Interviewer: What surface does this binder cover on its target, mitochondrial acyl-CoA synthetase family member 2 from Ecdysozoa?

Designer: A patch of loops, strands and helices, where isoleucines, methionines and glycines lie among charged side chains. The 66-residue minibinder lays two helices across it. Every structure and outcome here comes from prediction, so effects on binding are plausible estimates, never measurements.

Interviewer: The target sequence is MNEYGAVKIVGRIKDMIIRGGENIYPLEVENFLNTHPSVLEVHICGVPDKRMGEEACAWICLKEDAELTEEEVKEFCKGKISHYKIPRYVMFVKEFPKTQSGKIKKIEMTKIASEKLKL

The starting binder is DREEELELMLKIKKEFFEKGIYYLIAFLNYDDEDDKEEKQDYYLLYIKYFQMFINKNKAIEEFLAQ

Backbone model:
């Protein structure tokens, strides 16, 4: 029974990222990063990587007047989530791609991130 | 080292195959008539991971030929 609850907590299989054969569910990492006091909204997508297959890329919208660096994001994660779940890439953004219904378009996030990071 | 790199490549190939199968099964069993875009997304993801599987398999063949 707890496995069914754990599946709901970890998020949709459609959004799953495979990094070096390890499964990363964006919702788990998003929920953790949302505990950071400077983070307003975060969404994680997969991006291609020649060696690992995929890597996680965090899109972070900061609270008004907040400051946070990529290194500080990664340091916030160290020792609190498994190392392979720590996003390799962090992008600070003001908005996220959405469908007409307002859903986050993770496929479009992957496209944009891959182009910006030259992946 | 060479053996470790091959093991990583094989692990990733297996994961791409399995993820592709997940999406194919999700596509075939998707019965939410109100969200046909989600069903189509599963098919596109299946195609994506199948292509990644094929590409990784070719990379492994090239690696072994060296």
């Amino acid at each position: 029974m707890n496995e069914y609850g754990a599946v709901k907590i970890v998020g949709r299989i459609k959004d799953m990222i495979i990094r070096g054969g390890e499964n990363i569910y964006p919702l788990e990492v998003e929920n953790f990063l949302n505990t950071h006091p400077s983070v307003l909204e975060v969404h994680i997508c997969g991006v291609p990587d020649k060696r690992m297959g995929e890597e996680a890329c965090a899109w972070i919208c900061l609270k008004e007047d907040a400051e946070l660096t990529e290194e500080e994001v990664k340091e916030f994660c160290k020792g609190k989530i498994s190392h392979y779940k720590i996003p390799r890439y962090v992008m600070f953004v003001k908005e996220f791609p959405k469908t007409q219904s307002g859903k986050i378009k993770k496929i479009e996030m992957t496209k944009i991130a891959s182009e910006k990071l030259k992946l | 080292d060479r053996e470790e790199e091959l093991e990583l490549m094989l692990k990733i190939k297996k994961e791409f195959f399995e993820k592709g199968i997940y999406y194919l099964i999700a596509f075939l069993n998707y019965d939410d008539e109100d969200d046909k875009e989600e069903k189509q997304d599963y098919y596109l993801l299946y195609i994506k991971y199948f292509q990644m599987f094929i590409n990784k398999n070719k990379a492994i063949e090239e690696f072994l030929a060296q």

Take E5->L + L45->R. Binder E5, in the first helix, forms a salt bridge with target R51, and L45, in the second, rests against target K14. What is your verdict?

Designer: Unfavourable; predicted binding goes down, so we keep the starting design. The variant has no reliable pose. Removing a salt bridge and putting a positive charge beside a lysine could both hurt, but I cannot separate them.

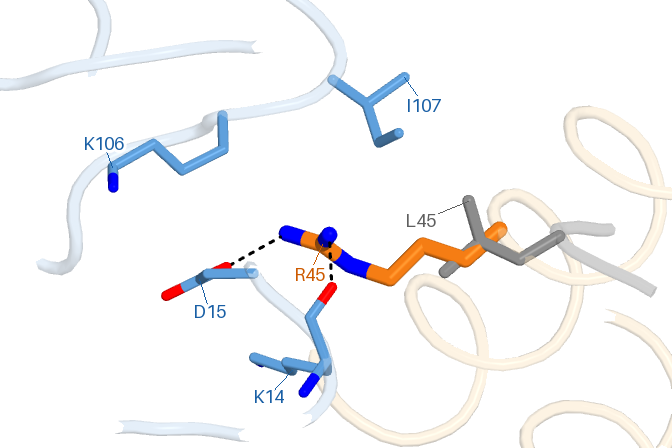
L45->R with target K14, D15, K106 and I107; in close-ups the old side chain is gray, the new one orange and target residues blue. Dashes in these pictures mark polar contacts in a single prediction; the description keeps to bonds found in a majority of the models.

Interviewer: Binder D41, in the second helix, pairs with the charge of target K14 and touches I107. Would ordering D41->E give me a better binder?

Designer: No, a roughly equivalent one by prediction, and we leave it aside. Glutamate keeps the charge and adds a methylene, but the pose is too uncertain to say what it touches.

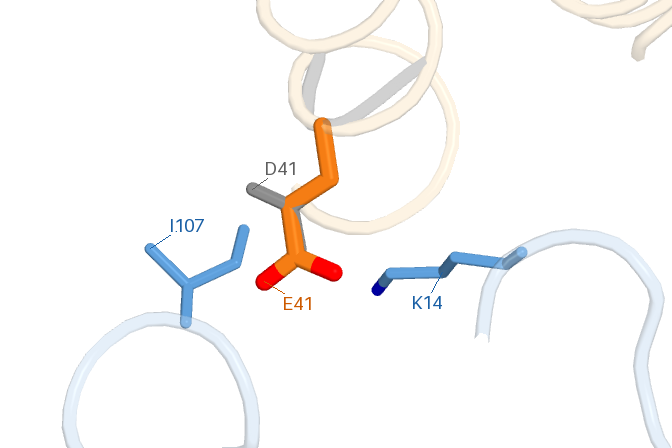
D41->E, laid onto the earlier design's pose, with target K14 and I107.

Interviewer: Binder E15, in the first helix, lies against target I18 and G21. Does E15->K make the binder weaker?

Designer: No, it is predicted to be much stronger, and becomes the current lead. Lysine keeps both contacts and hydrogen-bonds to target N23, while binder K56 gains a bond to the backbone of target R51. Lysine probably suits this spot because its long stem can pack while its tip donates a hydrogen bond.

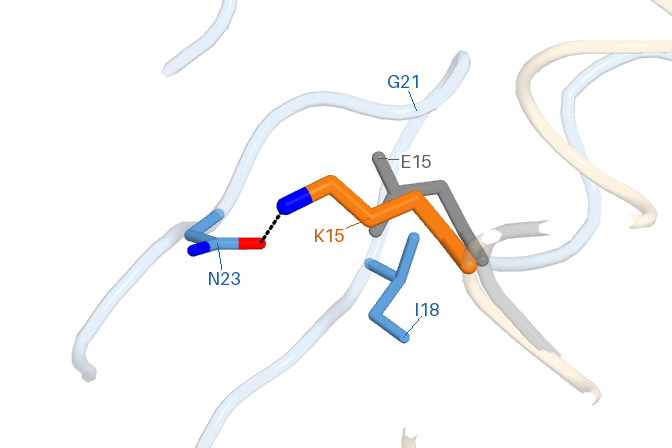
E15->K with target I18, G21 and N23.

Interviewer: Binder I12 sits against target G20 and M52. Y49, on the second helix, touches target I18 and E54 and hydrogen-bonds to the latter. I claim I12->E + Y49->H binds about as well as the current lead. True or false?

Designer: False; it is predicted to bind far worse, and no dependable pose emerges. A carboxylate in a nonpolar contact could be costly, and histidine may not reach as far as tyrosine. Either or both could be responsible.

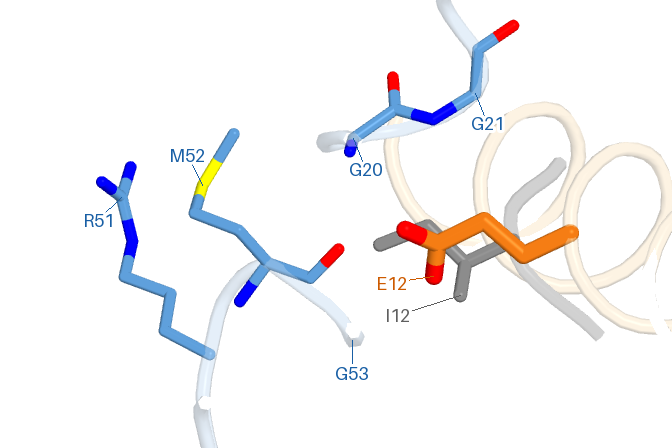
I12->E with target G20, G21, R51, M52 and G53.

Interviewer: Back to binder E5 and its salt bridge with target R51. How does E5->V change affinity?

Designer: It probably lowers it, the prediction says. Valine makes no lasting contact. Binder K11 also loses its salt bridge to target E22, and binder K56 its bond to the R51 backbone. Both variants with a nonpolar residue here fare worse, which suggests the charge pair helps secure the first helix.

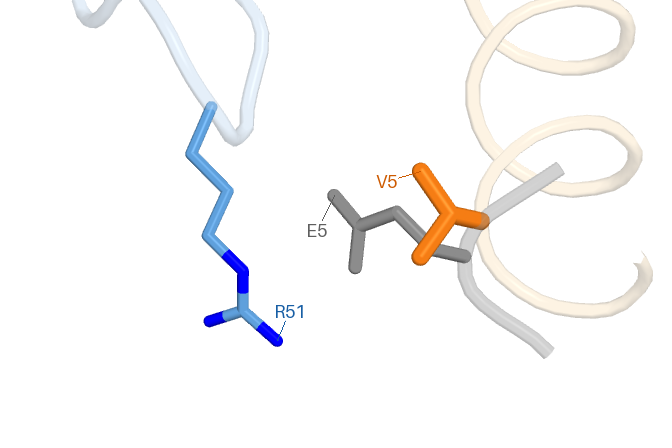
E5->V with target R51.

Interviewer: Binder A59, late in the second helix, has no persistent contact with the target. Describe the change in predicted affinity from A59->Q.

Designer: Predicted affinity rises, and this variant is now the current lead. Glutamine hydrogen-bonds to the backbone of target K50. Its length and amide group apparently reach a partner unavailable to alanine.

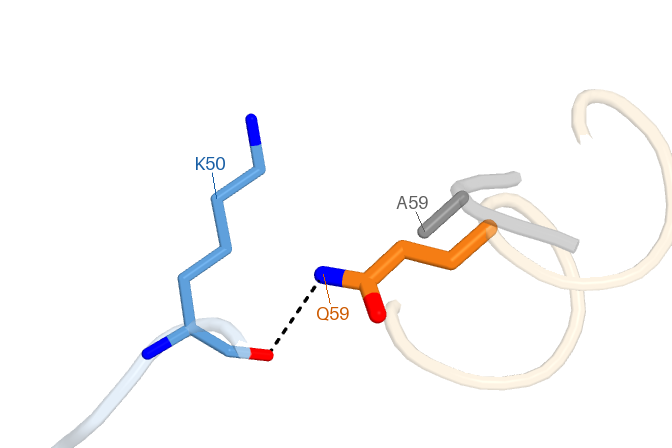
A59->Q with target K50.

Interviewer: Binder K11 touches target G21 and forms a salt bridge with E22. Binder E37, in the second helix, only grazes target T99 and K105. Your verdict on K11->H + E37->I?

Designer: Very unfavourable; predicted binding drops sharply. Histidine still touches G21 but loses the salt bridge, isoleucine finds no regular partner, and binder K15 loses its bond to target N23. The missing polar contacts may matter, but this pair cannot apportion the loss.

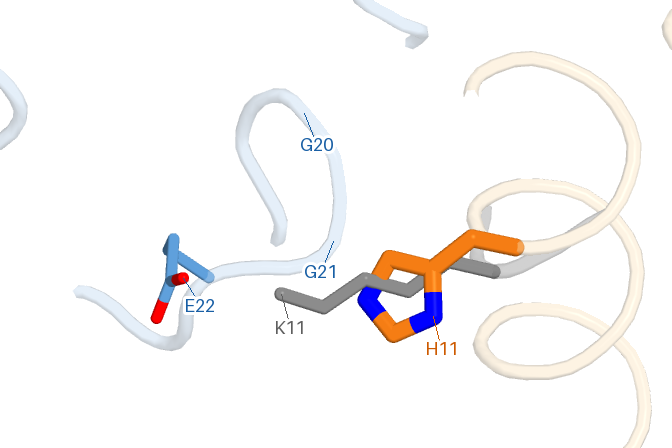
K11->H with target G20, G21 and E22.

Interviewer: Binder K15 lies on target I18 and G21 and bonds to N23. Would ordering K15->M get me a better binder?

Designer: No, the expected result is a worse one. Methionine preserves the packing but loses the hydrogen bond. Since glutamate also packed here and fared worse than lysine, the amino tip seems to be what counts.

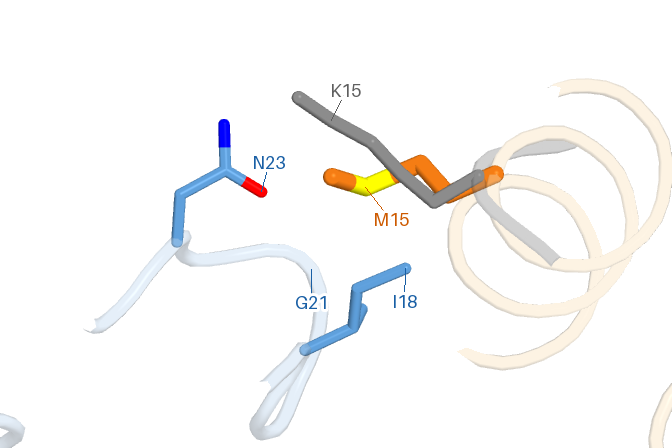
K15->M with target I18, G21 and N23.

Interviewer: Binder K56, in the second helix, hydrogen-bonds to the backbone of target K50 and R51. Does K56->S weaken binding?

Designer: Yes, modelled binding is weaker. Serine keeps no stable contact. It can donate a hydrogen bond too, but is presumably too short to reach that loop.

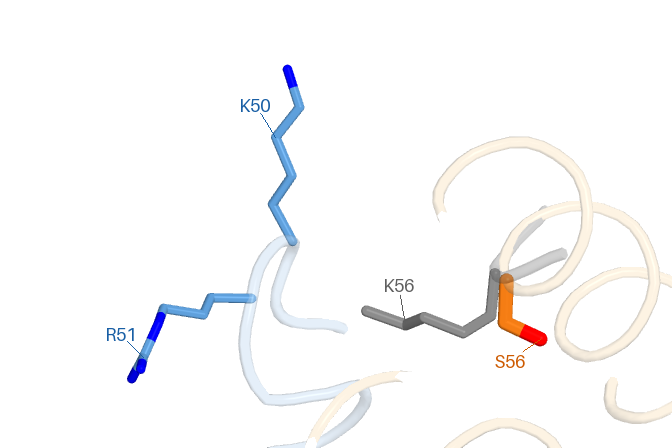
K56->S with target K50 and R51.

Interviewer: Binder E37 just brushes target T99 and K105. My claim is that E37->L and the current lead bind about equally. True or false?

Designer: False; the variant is predicted to bind far worse. Leucine makes no sustained contact, and neighbouring binder E38 loses its packing and salt bridge with target K14. The faint contacts of E37 hardly explain so large a drop. Its charge may suit this lysine-rich region, and the isoleucine substitution may likewise have contributed to the earlier pair's decline.

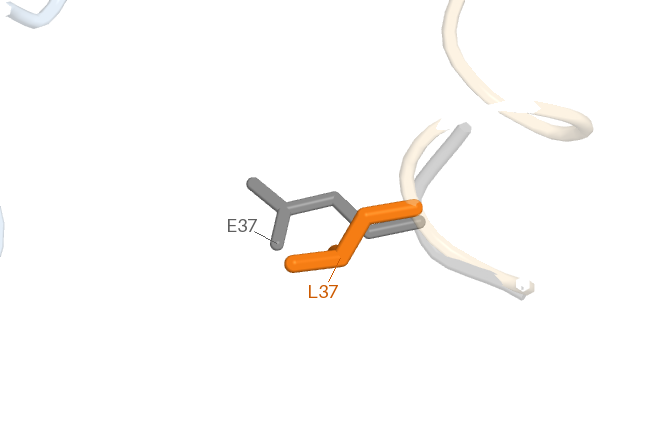
E37->L, with the old binder laid onto the new pose and no target residue close enough to be drawn.

Interviewer: Binder L8, in the first helix, rests on target G20. What does L8->A do to affinity?

Designer: By prediction, it probably lowers it a great deal. Alanine loses that contact. Binder K15 gains a bond to the backbone of target G21, but the salt bridges from binder E5 to target R51 and binder K11 to target E22 both disappear. Leucine's bulk likely seats the helix so that those charges meet.

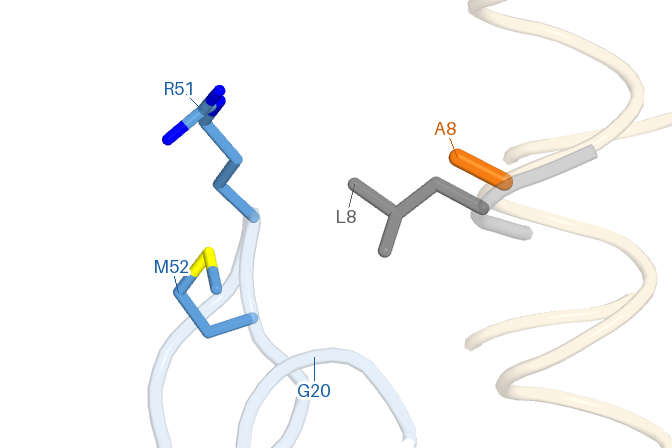
L8->A with target G20, R51 and M52.

Interviewer: Binder K19, in the first helix, touches target M16 and I18 and hydrogen-bonds to the M16 backbone. Describe how predicted affinity responds to K19->Q.

Designer: It rises markedly, making this the current lead. Glutamine retains the packing but loses the hydrogen bond, and binder Y49 picks up contact with target I18. Those contacts do not really explain the size of the gain. Perhaps a neutral side chain is easier to bury beside these nonpolar residues.

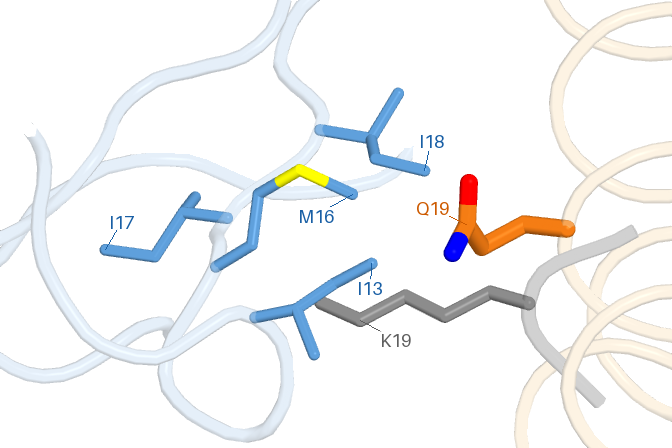
K19->Q with target I13, M16, I17 and I18.

Interviewer: Binder K11 still touches target G21 and pairs with E22. What verdict does K11->M get?

Designer: Unfavourable; computed binding goes down. Methionine keeps the G21 contact without the salt bridge, and binder Y42 comes away from target K14. As with histidine, packing alone seems a poor replacement for a firm positive charge facing E22.

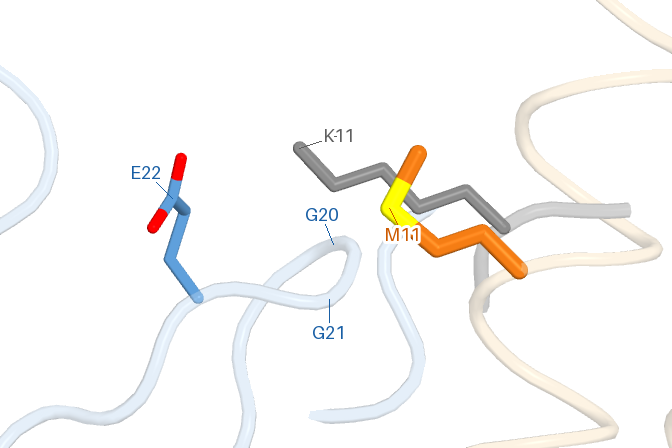
K11->M with target G20, G21 and E22.

Interviewer: Binder E38, in the second helix, lies against target K14 and forms a salt bridge with it. Would I get a better binder by ordering E38->D?

Designer: No, a predicted equivalent, so the current lead stays. Aspartate gives up the packing but holds the salt bridge, suggesting that charge matters more than length here.

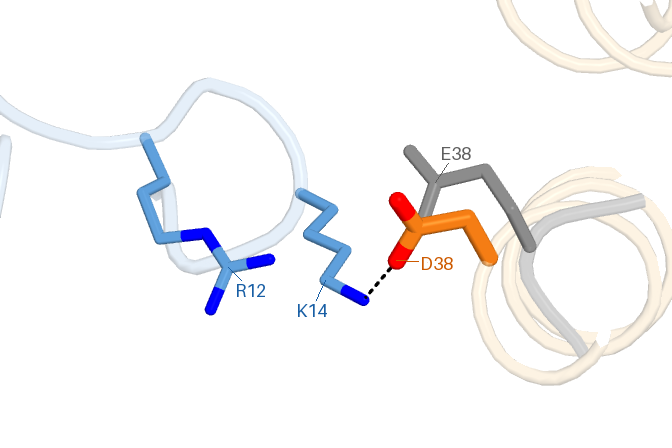
E38->D with target R12 and K14.

Interviewer: One turn along, binder Y42 also leans on target K14. Does Y42->K make a weaker binder?

Designer: Yes, weaker in the prediction. Lysine makes no consistent contact, and the pose shifts. Binder L8 moves from target G20 to R51, and binder F16 meets target G20 and G21. Binder E5 loses its salt bridge, and binder K11 leaves target G21. Replacing a ring that covers K14 with a like charge plausibly unsettles the whole arrangement.

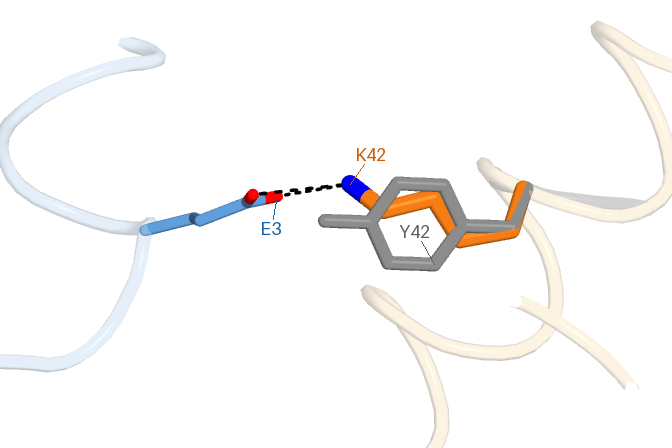
Y42->K, with the old binder laid onto the new pose and target E3 drawn.

Interviewer: Binder Y23, in the first helix, hydrogen-bonds to the backbone of target I13, while binder D41 touches target K14 and pairs with its charge. Y23->L + D41->E binds about as well as the current lead: true or false?

Designer: False; it is predicted to bind better, and we keep both substitutions. L23 lies against target K14, and E41 holds the salt bridge while reaching target I107. Binder L44 and L45 also settle on I107, and binder Q19 leaves target M16 and bonds to the I13 backbone. The added nonpolar contact may explain the gain. D41->E alone looked neutral, but in an earlier design with an uncertain pose, so neither substitution can take sole credit.

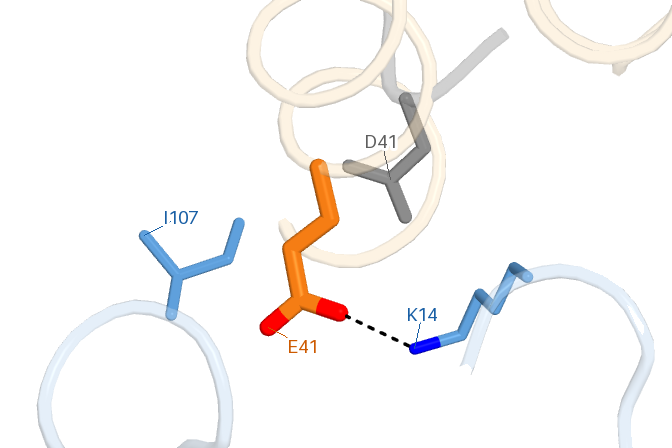
D41->E with target K14 and I107.

Interviewer: Which design comes out best overall?

Designer: That one, carrying E15->K + K19->Q + Y23->L + D41->E + A59->Q. It is predicted to bind far better than the start, with a confidently modelled interface. Its sequence is DREEELELMLKIKKKFFEQGIYLLIAFLNYDDEDDKEEKQEYYLLYIKYFQMFINKNKQIEEFLAQ

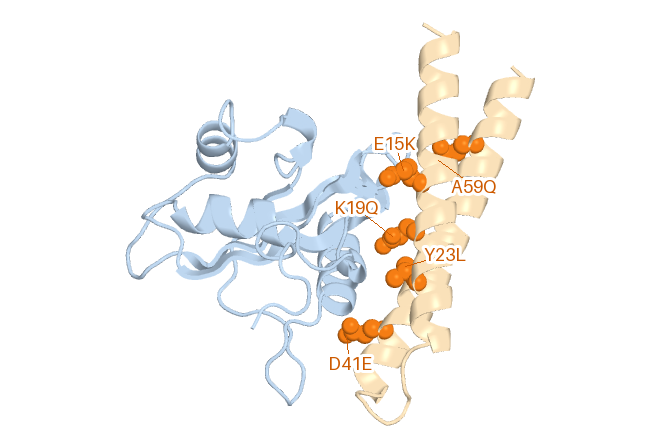
The final complex, with the target pale blue, the binder pale orange and side chains that differ from the start as orange spheres.

Interviewer: So what does this target want from a binder?

Designer: On the first helix, the predictions favor an acid at binder position 5 for target R51, a bulky nonpolar residue at 8 against target G20, and lysines at 11 and 15 for target E22 and N23. Neutral glutamine is preferred to lysine at 19, beside target I18.

On the second helix, they favor long hydrogen-bond donors at 56 and 59 for the backbone of the target's K50 and R51 loop. Around target K14 and I107, they favor acids at binder 38 and 41, tyrosine at 42 and nearby leucines. Binder I12, L23, E41, L45 and Y49 belong to the best design, though their individual worth remains unsettled.

The predictions argue against shortening binder L8 or K56, trading the charges at 5, 11 and 15 for nonpolar side chains, or adding positive charge beside target K14. They also disfavor making binder E37 hydrophobic, however little of the target it seems to touch.